Designing a minibinder against VacJ

Target, VacJ: MKLLNRSALSVKPTQAFVDWINSLEPTVGEDDLTLDDVERESTVYLIPEMDTPEALAAYVRERHLDLLETELRGWEEDSRQWPEPLDWALFEQFLIVEHSYLALDLDDEVPMEISEIDDELLLETDED

Starting minibinder: SEVEEALESLWRVYKKKMRRGSGKFREEFLRIVGRALGVSPDDVDIDDVAAAVNDPEARRQFRELLLRYPSHQENYIRFVRELRFLMRLRAAQ

A model of the two together, with the target as the first chain:
């Protein structure tokens, strides 16, 4: 068991976020997504370790637009289609943030590896 | 089962994500799968996609497609990782 020098934020959608997703270019004959559908793709963000709840709150406040834009971009890359304004109120309306102070790597055998997303595309599409 | 529900959910979500922009990425993606599996693009299901991502010719075609639509690359990587995870879980049941 290995201790990481990171804390974790779990970012989960709200129904308001799902409603926005379903408003994007509706597809005839396809069902709307549910909250459960979107929540299954929730993202964990590794962040610097936080010493206090106040430091965590300050960190989330400082980074909330980065988190919000990352989540919006996953569904719509054209920022002209995003809700306006992008602010703390929209962040709170769309996203639920849960914090874990401790991140542990339970894999005793395989070291953690870090790669760029572009490099992962090469691995997924290269010939065997 | 929970794994089957998760696979159905994953497919619903990814089909919607593939429509980003003009929808041309989704049309081409489904044609690649359909050719690889011998099914109509309209009839592609998650099992067909799982087979296609492991088919060498289809993988080459997906690479070429993703190079033409770079904004779809992150969603594809996430999708394939989750798909492979759920397929392993299903096989272990």
């Amino acid at each position: 068991m290995k201790l990481l020098n990171r804390s974790a934020l779990s970012v989960k959608p709200t129904q308001a976020f799902v409603d926005w997703i379903n408003s994007l270019e509706p597809t005839v004959g396809e069902d709307d997504l549910t909250l459960d559908d979107v929540e299954r793709e929730s993202t964990v963000y590794l962040i610097p370790e936080m010493d206090t709840p106040e430091a965590l709150a300050a960190y989330v406040r400082e980074r909330h637009l980065d988190l919000l834009e990352t989540e919006l971009r996953g569904w719509e890359e054209d920022s002209r289609q995003w809700p306006e304004p992008l602010d703390w109120a929209l962040f709170e309306q769309f996203l639920i943030v849960e914090h874990s102070y401790l991140a542990l790597d339970l894999d005793d055998e395989v070291p953690m590896e870090i790669s760029e997303i572009d490099d992962e595309l090469l691995l997924e599409t290269d010939e065997d | 089962s929970e794994v089957e529900e998760a696979l159905e959910s994953l497919w619903r979500v990814y089909k919607k994500k593939m429509r980003r922009g003009s929808g041309k990425f989704r049309e081409e993606f489904l044609r690649i799968v359909g050719r690889a599996l011998g099914v109509s693009p309209d009839d592609v299901d998650i099992d067909d996609v799982a087979a296609a991502v492991n088919d060498p010719e289809a993988r080459r075609q997906f690479r070429e497609l993703l190079l033409r639509y770079p904004s779809h690359q992150e969603n594809y990587i996430r999708f394939v990782r989750e798909l492979r995870f759920l397929m392993r879980l299903r096989a272990a049941q």

Every structure here is computed, and every outcome is inferred from those models rather than measured.

What does K16R/S22T do, given that binder Lys16 rests against target Ile21 and Leu33, while binder Ser22 has no steady partner? Predicted binding is essentially unchanged, and the starting design remains the current lead. Arg16 keeps target Leu33 and hydrogen-bonds to the Ile21 backbone, while Thr22 stays free. One long, positive side chain apparently substitutes for another.

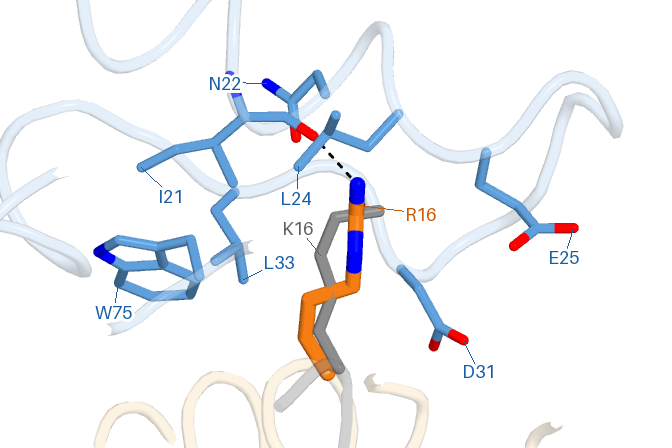
K16R near target Ile21 and Leu33, with the old side chain gray, the new one orange and target residues blue. Throughout, dashed lines are the polar contacts of just the one model drawn; the text follows the consensus of the predictions, so the two can differ.

How does K16G/L66E/Y76L fare, replacing side chains that touch target Ile21 and Leu33, Leu121, and Thr125, respectively? The modelled interface deteriorates. The binder shifts: Gly16 loses its partners, Glu66 still meets target Leu121, and Leu76 only grazes target Leu122. Lost packing and a charge beside a hydrophobic residue may both contribute.

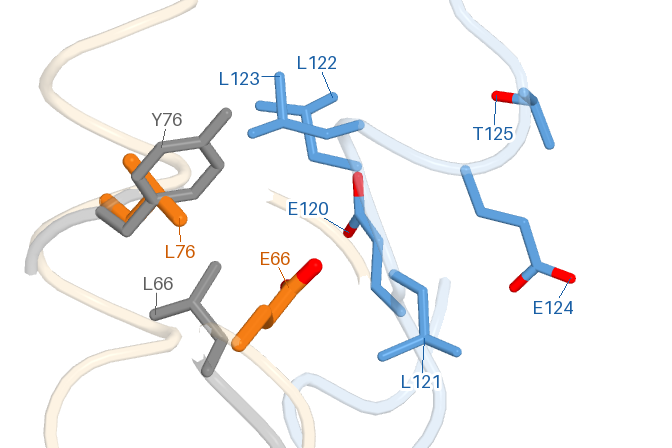
L66E and Y76L near target Leu121, Leu122 and Thr125.

Binder Arg12 and Arg26 form salt bridges with target Asp37 and Glu30, and binder Leu66 touches target Leu121. What follows from R12P/R26Q/L66F? The variant is predicted to diminish binding sharply. It cannot be placed reliably, so its contacts are unknown. Removing positive charges and putting proline in a helix are plausible causes.

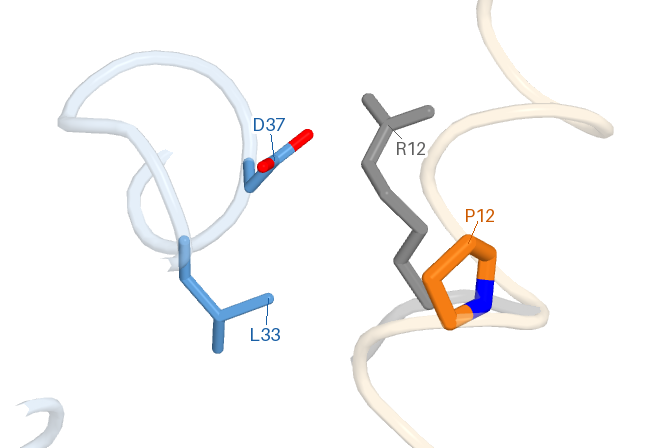
R12P, laid onto the earlier pose, near target Leu33 and Asp37.

What about L10N/R12H/R26K, which changes the same arginines and a leucine that brushes target Glu41? It is computed to be strongly unfavorable, again with no trustworthy placement. Mostly neutral histidine may pair poorly with target Asp37, though no replacement is isolated.

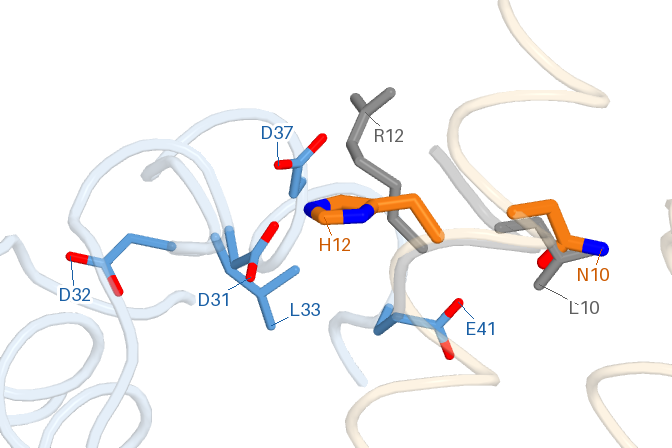
R12H and L10N near target Asp37 and Glu41.

Binder Ser9 and Arg19 hydrogen-bond to target Asp37 and Thr27, while binder Glu82 lies near the like-charged target Glu41. How does S9Q/R19E/E82D compare? It is predicted to diminish binding. Gln9 adds contacts with target Asp36 and Arg40, but Glu19 trades its hydrogen bond for contact with target Pro26, and Asp82 remains near Glu41. Reversing a positive charge beside this acidic surface may outweigh the gains.

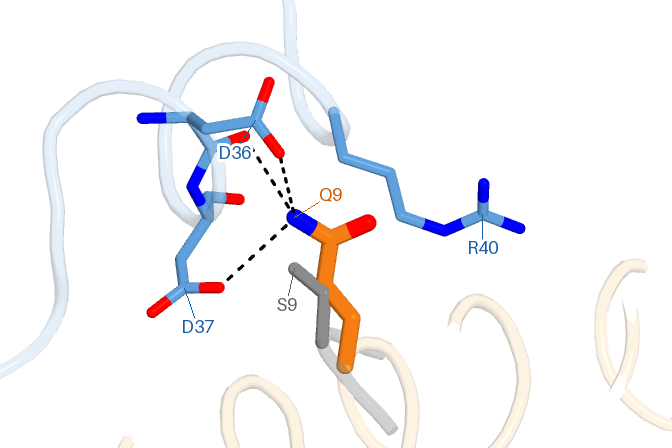
S9Q near target Asp36, Asp37 and Arg40.

Binder Arg20 leans on target Trp75 and pairs with Glu77, binder Lys16 meets target Ile21 and Leu33, and binder Glu27 is free. What does K16R/R20I/E27D do? The modelled interface holds about level. Arg16 bonds to the backbones of target Ile21 and Asp31, Ile20 touches target Trp75 and Glu77 without a salt bridge, and Asp27 stays free. Gains and losses may cancel.

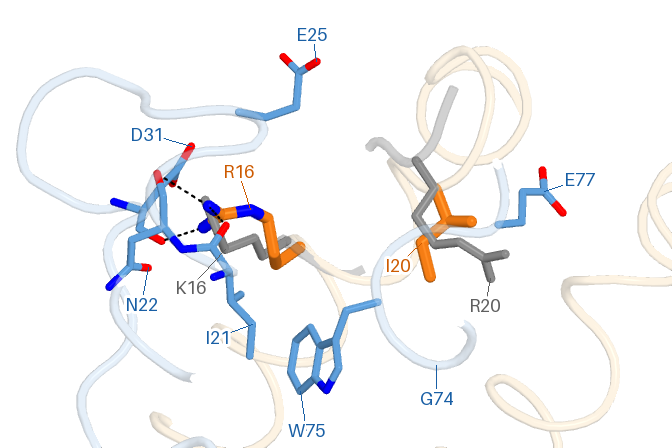
K16R and R20I near target Ile21, Asp31, Trp75 and Glu77.

What happens with R12K/E82D, which alters the salt bridge to target Asp37 and shortens the acid near target Glu41? The modelled interface improves, making this variant the current lead. Lys12 keeps the bridge, touches target Asp31 and Leu33, and bonds to the Asp32 backbone. Binder Asp82 no longer sits close to target Glu41. Added contacts or reduced repulsion could explain the gain.

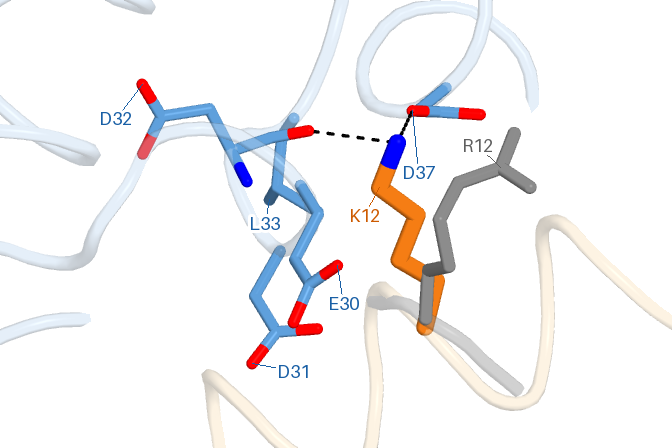
R12K near target Asp31, Asp32, Leu33 and Asp37.

Binder Ile77 now only skims target Ile117, and binder Glu27 has no partner. Does E27D/I77V matter? It is computed to be unfavorable. Val77 settles against target Glu120 and Leu121 and Asp27 remains free, while salt bridges elsewhere rearrange. The local contacts do not explain the decline.

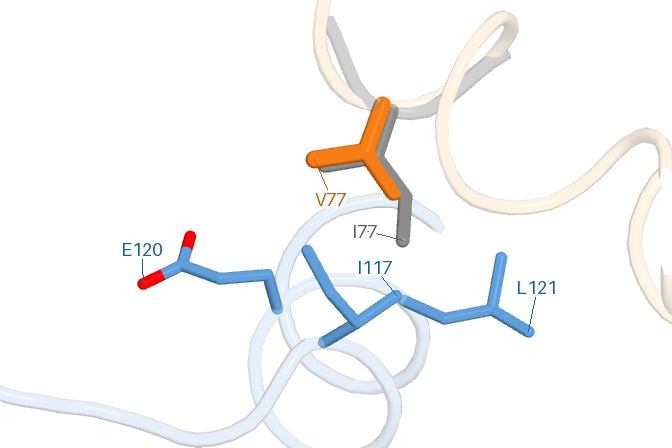
I77V near target Ile117, Glu120 and Leu121.

Binder Val13 nestles among target Leu33, Asp37, Glu41 and Trp75, binder Ser71 bonds to target Glu77, and binder Arg63 is currently unengaged. What comes of V13K/R63H/S71Y? The modelled interface deteriorates severely. The binder sits differently, with Lys13 bridging to target Asp37 but leaving Trp75, and neither His63 nor Tyr71 making steady contact. A long, charged side chain probably suits valine's partly hydrophobic site poorly, though the other replacements may contribute.

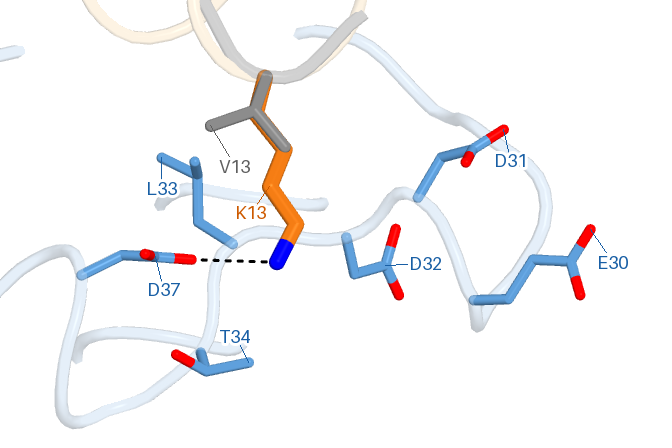
V13K near target Asp31, Leu33 and Asp37, with the old binder laid onto the new pose.

What does P56I do at a position with no steady target contact? It is computed to be roughly neutral. Ile56 just reaches target Glu127, suggesting a peripheral position.

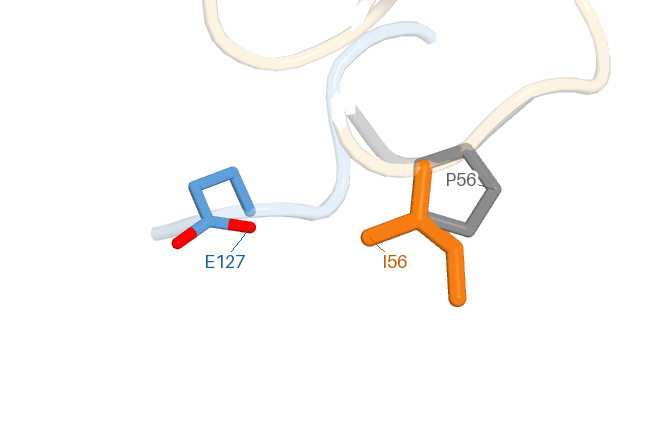
P56I near target Glu127.

How does R26F/P56A fare, replacing that proline and an arginine now paired with target Glu25? It is predicted to diminish binding. Neither new residue engages the target, and binder Arg19 swaps its bridge from target Glu76 to Asp31. Losing the charge at position 26 is a plausible cause, though it is not tested alone.

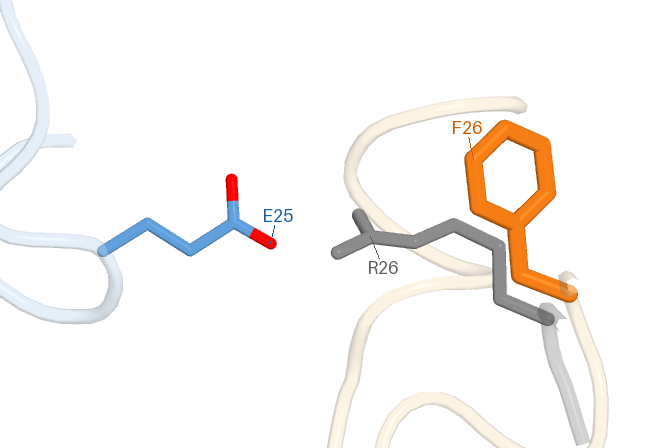
R26F near target Glu25.

Binder Lys12 contacts target Asp31, Asp32, Leu33 and Asp37. What is the effect of K12D? This single replacement is computed to be highly unfavorable. Asp12 loses the salt bridge and backbone bond, keeping only a glancing contact with target Leu33. The surrounding acids likely repel it.

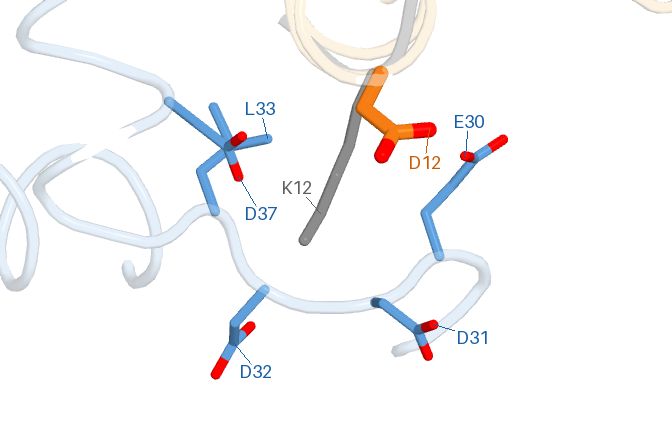
K12D near target Asp31, Asp32, Leu33 and Asp37.

What about K12R/I77V/D82R, which changes that same lysine, the isoleucine skimming target Ile117, and an unengaged aspartate? It is predicted to boost binding and becomes the current lead. Arg12 retains the bridge to target Asp37, Val77 fits against target Ile117, Glu120 and Leu121, and Arg82 takes over from binder Lys17 in pairing with target Glu41. The charge reversal is an appealing explanation, since Arg12 merely returns and Val77 appeared in an unfavorable variant, but its share is not isolated.

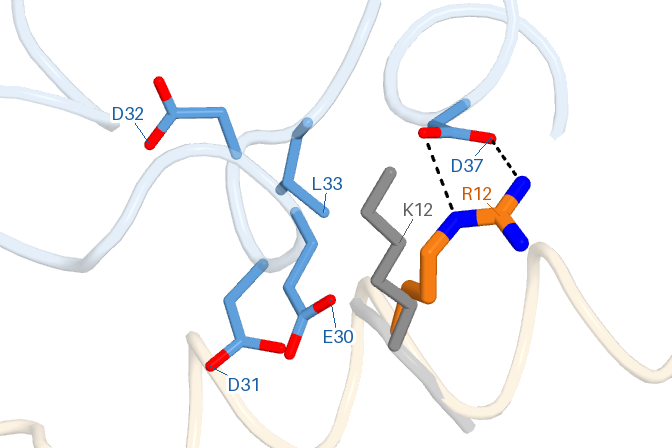
K12R near target Asp31, Leu33 and Asp37.

In a binder loop, Arg20 touches target Trp75, bonds to the Arg73 backbone and pairs with Glu77. What does R20S bring? The modelled interface improves, and the replacement is carried forward. Ser20 hydrogen-bonds to both the backbone and side chain of target Glu77. The backbone of binder Gly21 gains a bond to target Glu76, and binder His72 gains one to target Glu77. A small polar residue may let the loops approach more closely.

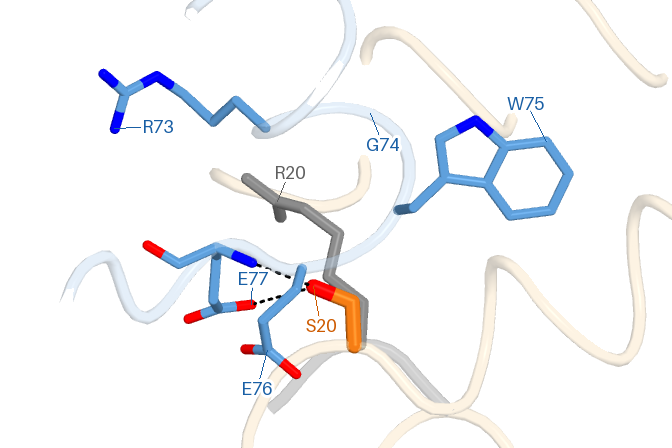
R20S near target Arg73, Trp75, Glu76 and Glu77.

With binder Ser9 bonded to target Asp37 and binder Gly21 to target Glu76, how does S9H/G21H turn out? It is predicted to diminish binding greatly. His9 bonds to the backbone of target Asp37 and touches Arg40 and Glu41, while His21 makes only faint contacts and binder Ser20 loses its bond to the target backbone. Bulky rings may crowd either site.

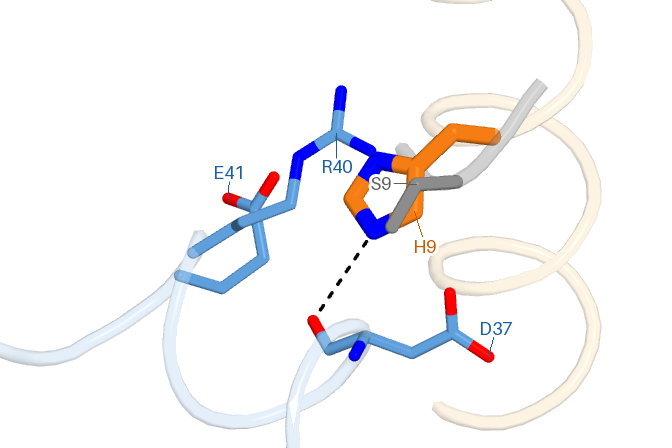
S9H near target Asp37, Arg40 and Glu41.

Binder Val3 has no steady partner, and binder Lys16 now lies against target Asp31, Leu33 and Trp75. What does V3A/K16R do? Predicted binding stays about the same, so the current lead stands. Ala3 is free, and Arg16 keeps target Leu33 and Trp75 while bonding to Asn22, again suggesting that either basic residue serves.

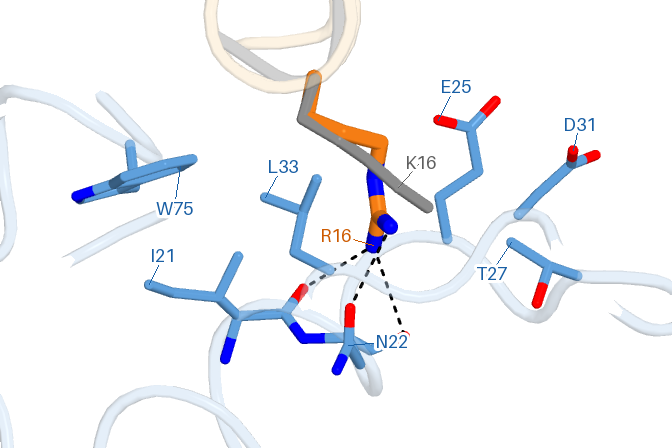
K16R near target Asn22, Leu33 and Trp75.

What follows from R60S/N75H/V80Y, whose original residues meet target Glu127, the Gly74 backbone and Glu124, respectively? The modelled interface deteriorates markedly. Ser60 loses contact, His75 and Tyr80 keep their predecessors' partners, and binder Arg26 loses its bridge to target Glu25. Added bulk may disturb the fit, but the contacts do not fully explain so large a decline.

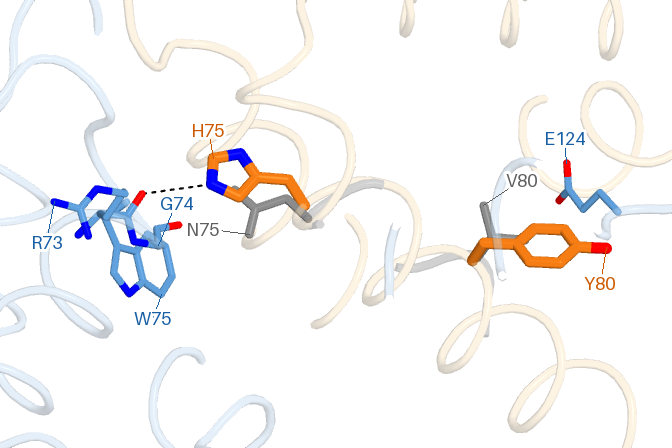
N75H and V80Y near target Gly74 and Glu124.

The best design overall carries R20S/I77V/E82R relative to the start, and its confidently modelled interface is far better: SEVEEALESLWRVYKKKMRSGSGKFREEFLRIVGRALGVSPDDVDIDDVAAAVNDPEARRQFRELLLRYPSHQENYVRFVRRLRFLMRLRAAQ

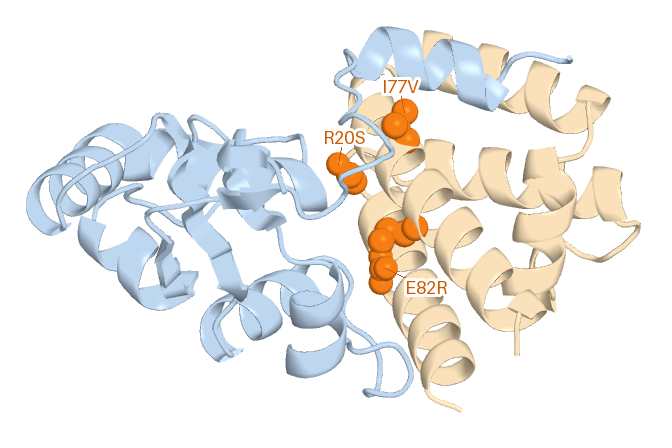
The final complex, with the target pale blue, the binder pale orange and the side chains of R20S/I77V/E82R as orange spheres.

The predictions favor a binder that meets VacJ's acidic surface with well-placed positive charges. The clearest case is Lys or Arg at position 12, facing target Asp37. Less directly supported are Arg82 facing target Glu41, Arg19 facing Glu76 and Arg26 facing Glu25. At binder position 20, however, a small hydrogen-bonding serine is preferred to arginine beside target Glu77.

The favored packing puts binder Val13 and either Lys or Arg at 16 against target Leu33 and Trp75, with the hydrophobic binder residues Leu66, Tyr76 and Val77 around target Leu121. The models argue against an acid at binder position 12. From combined replacements only, they also discourage proline or histidine there, lysine at 13, acids at 19 or 66, stripping the basic side chains at 16, 26 or 60, and bulky rings at 9, 21, 75 or 80.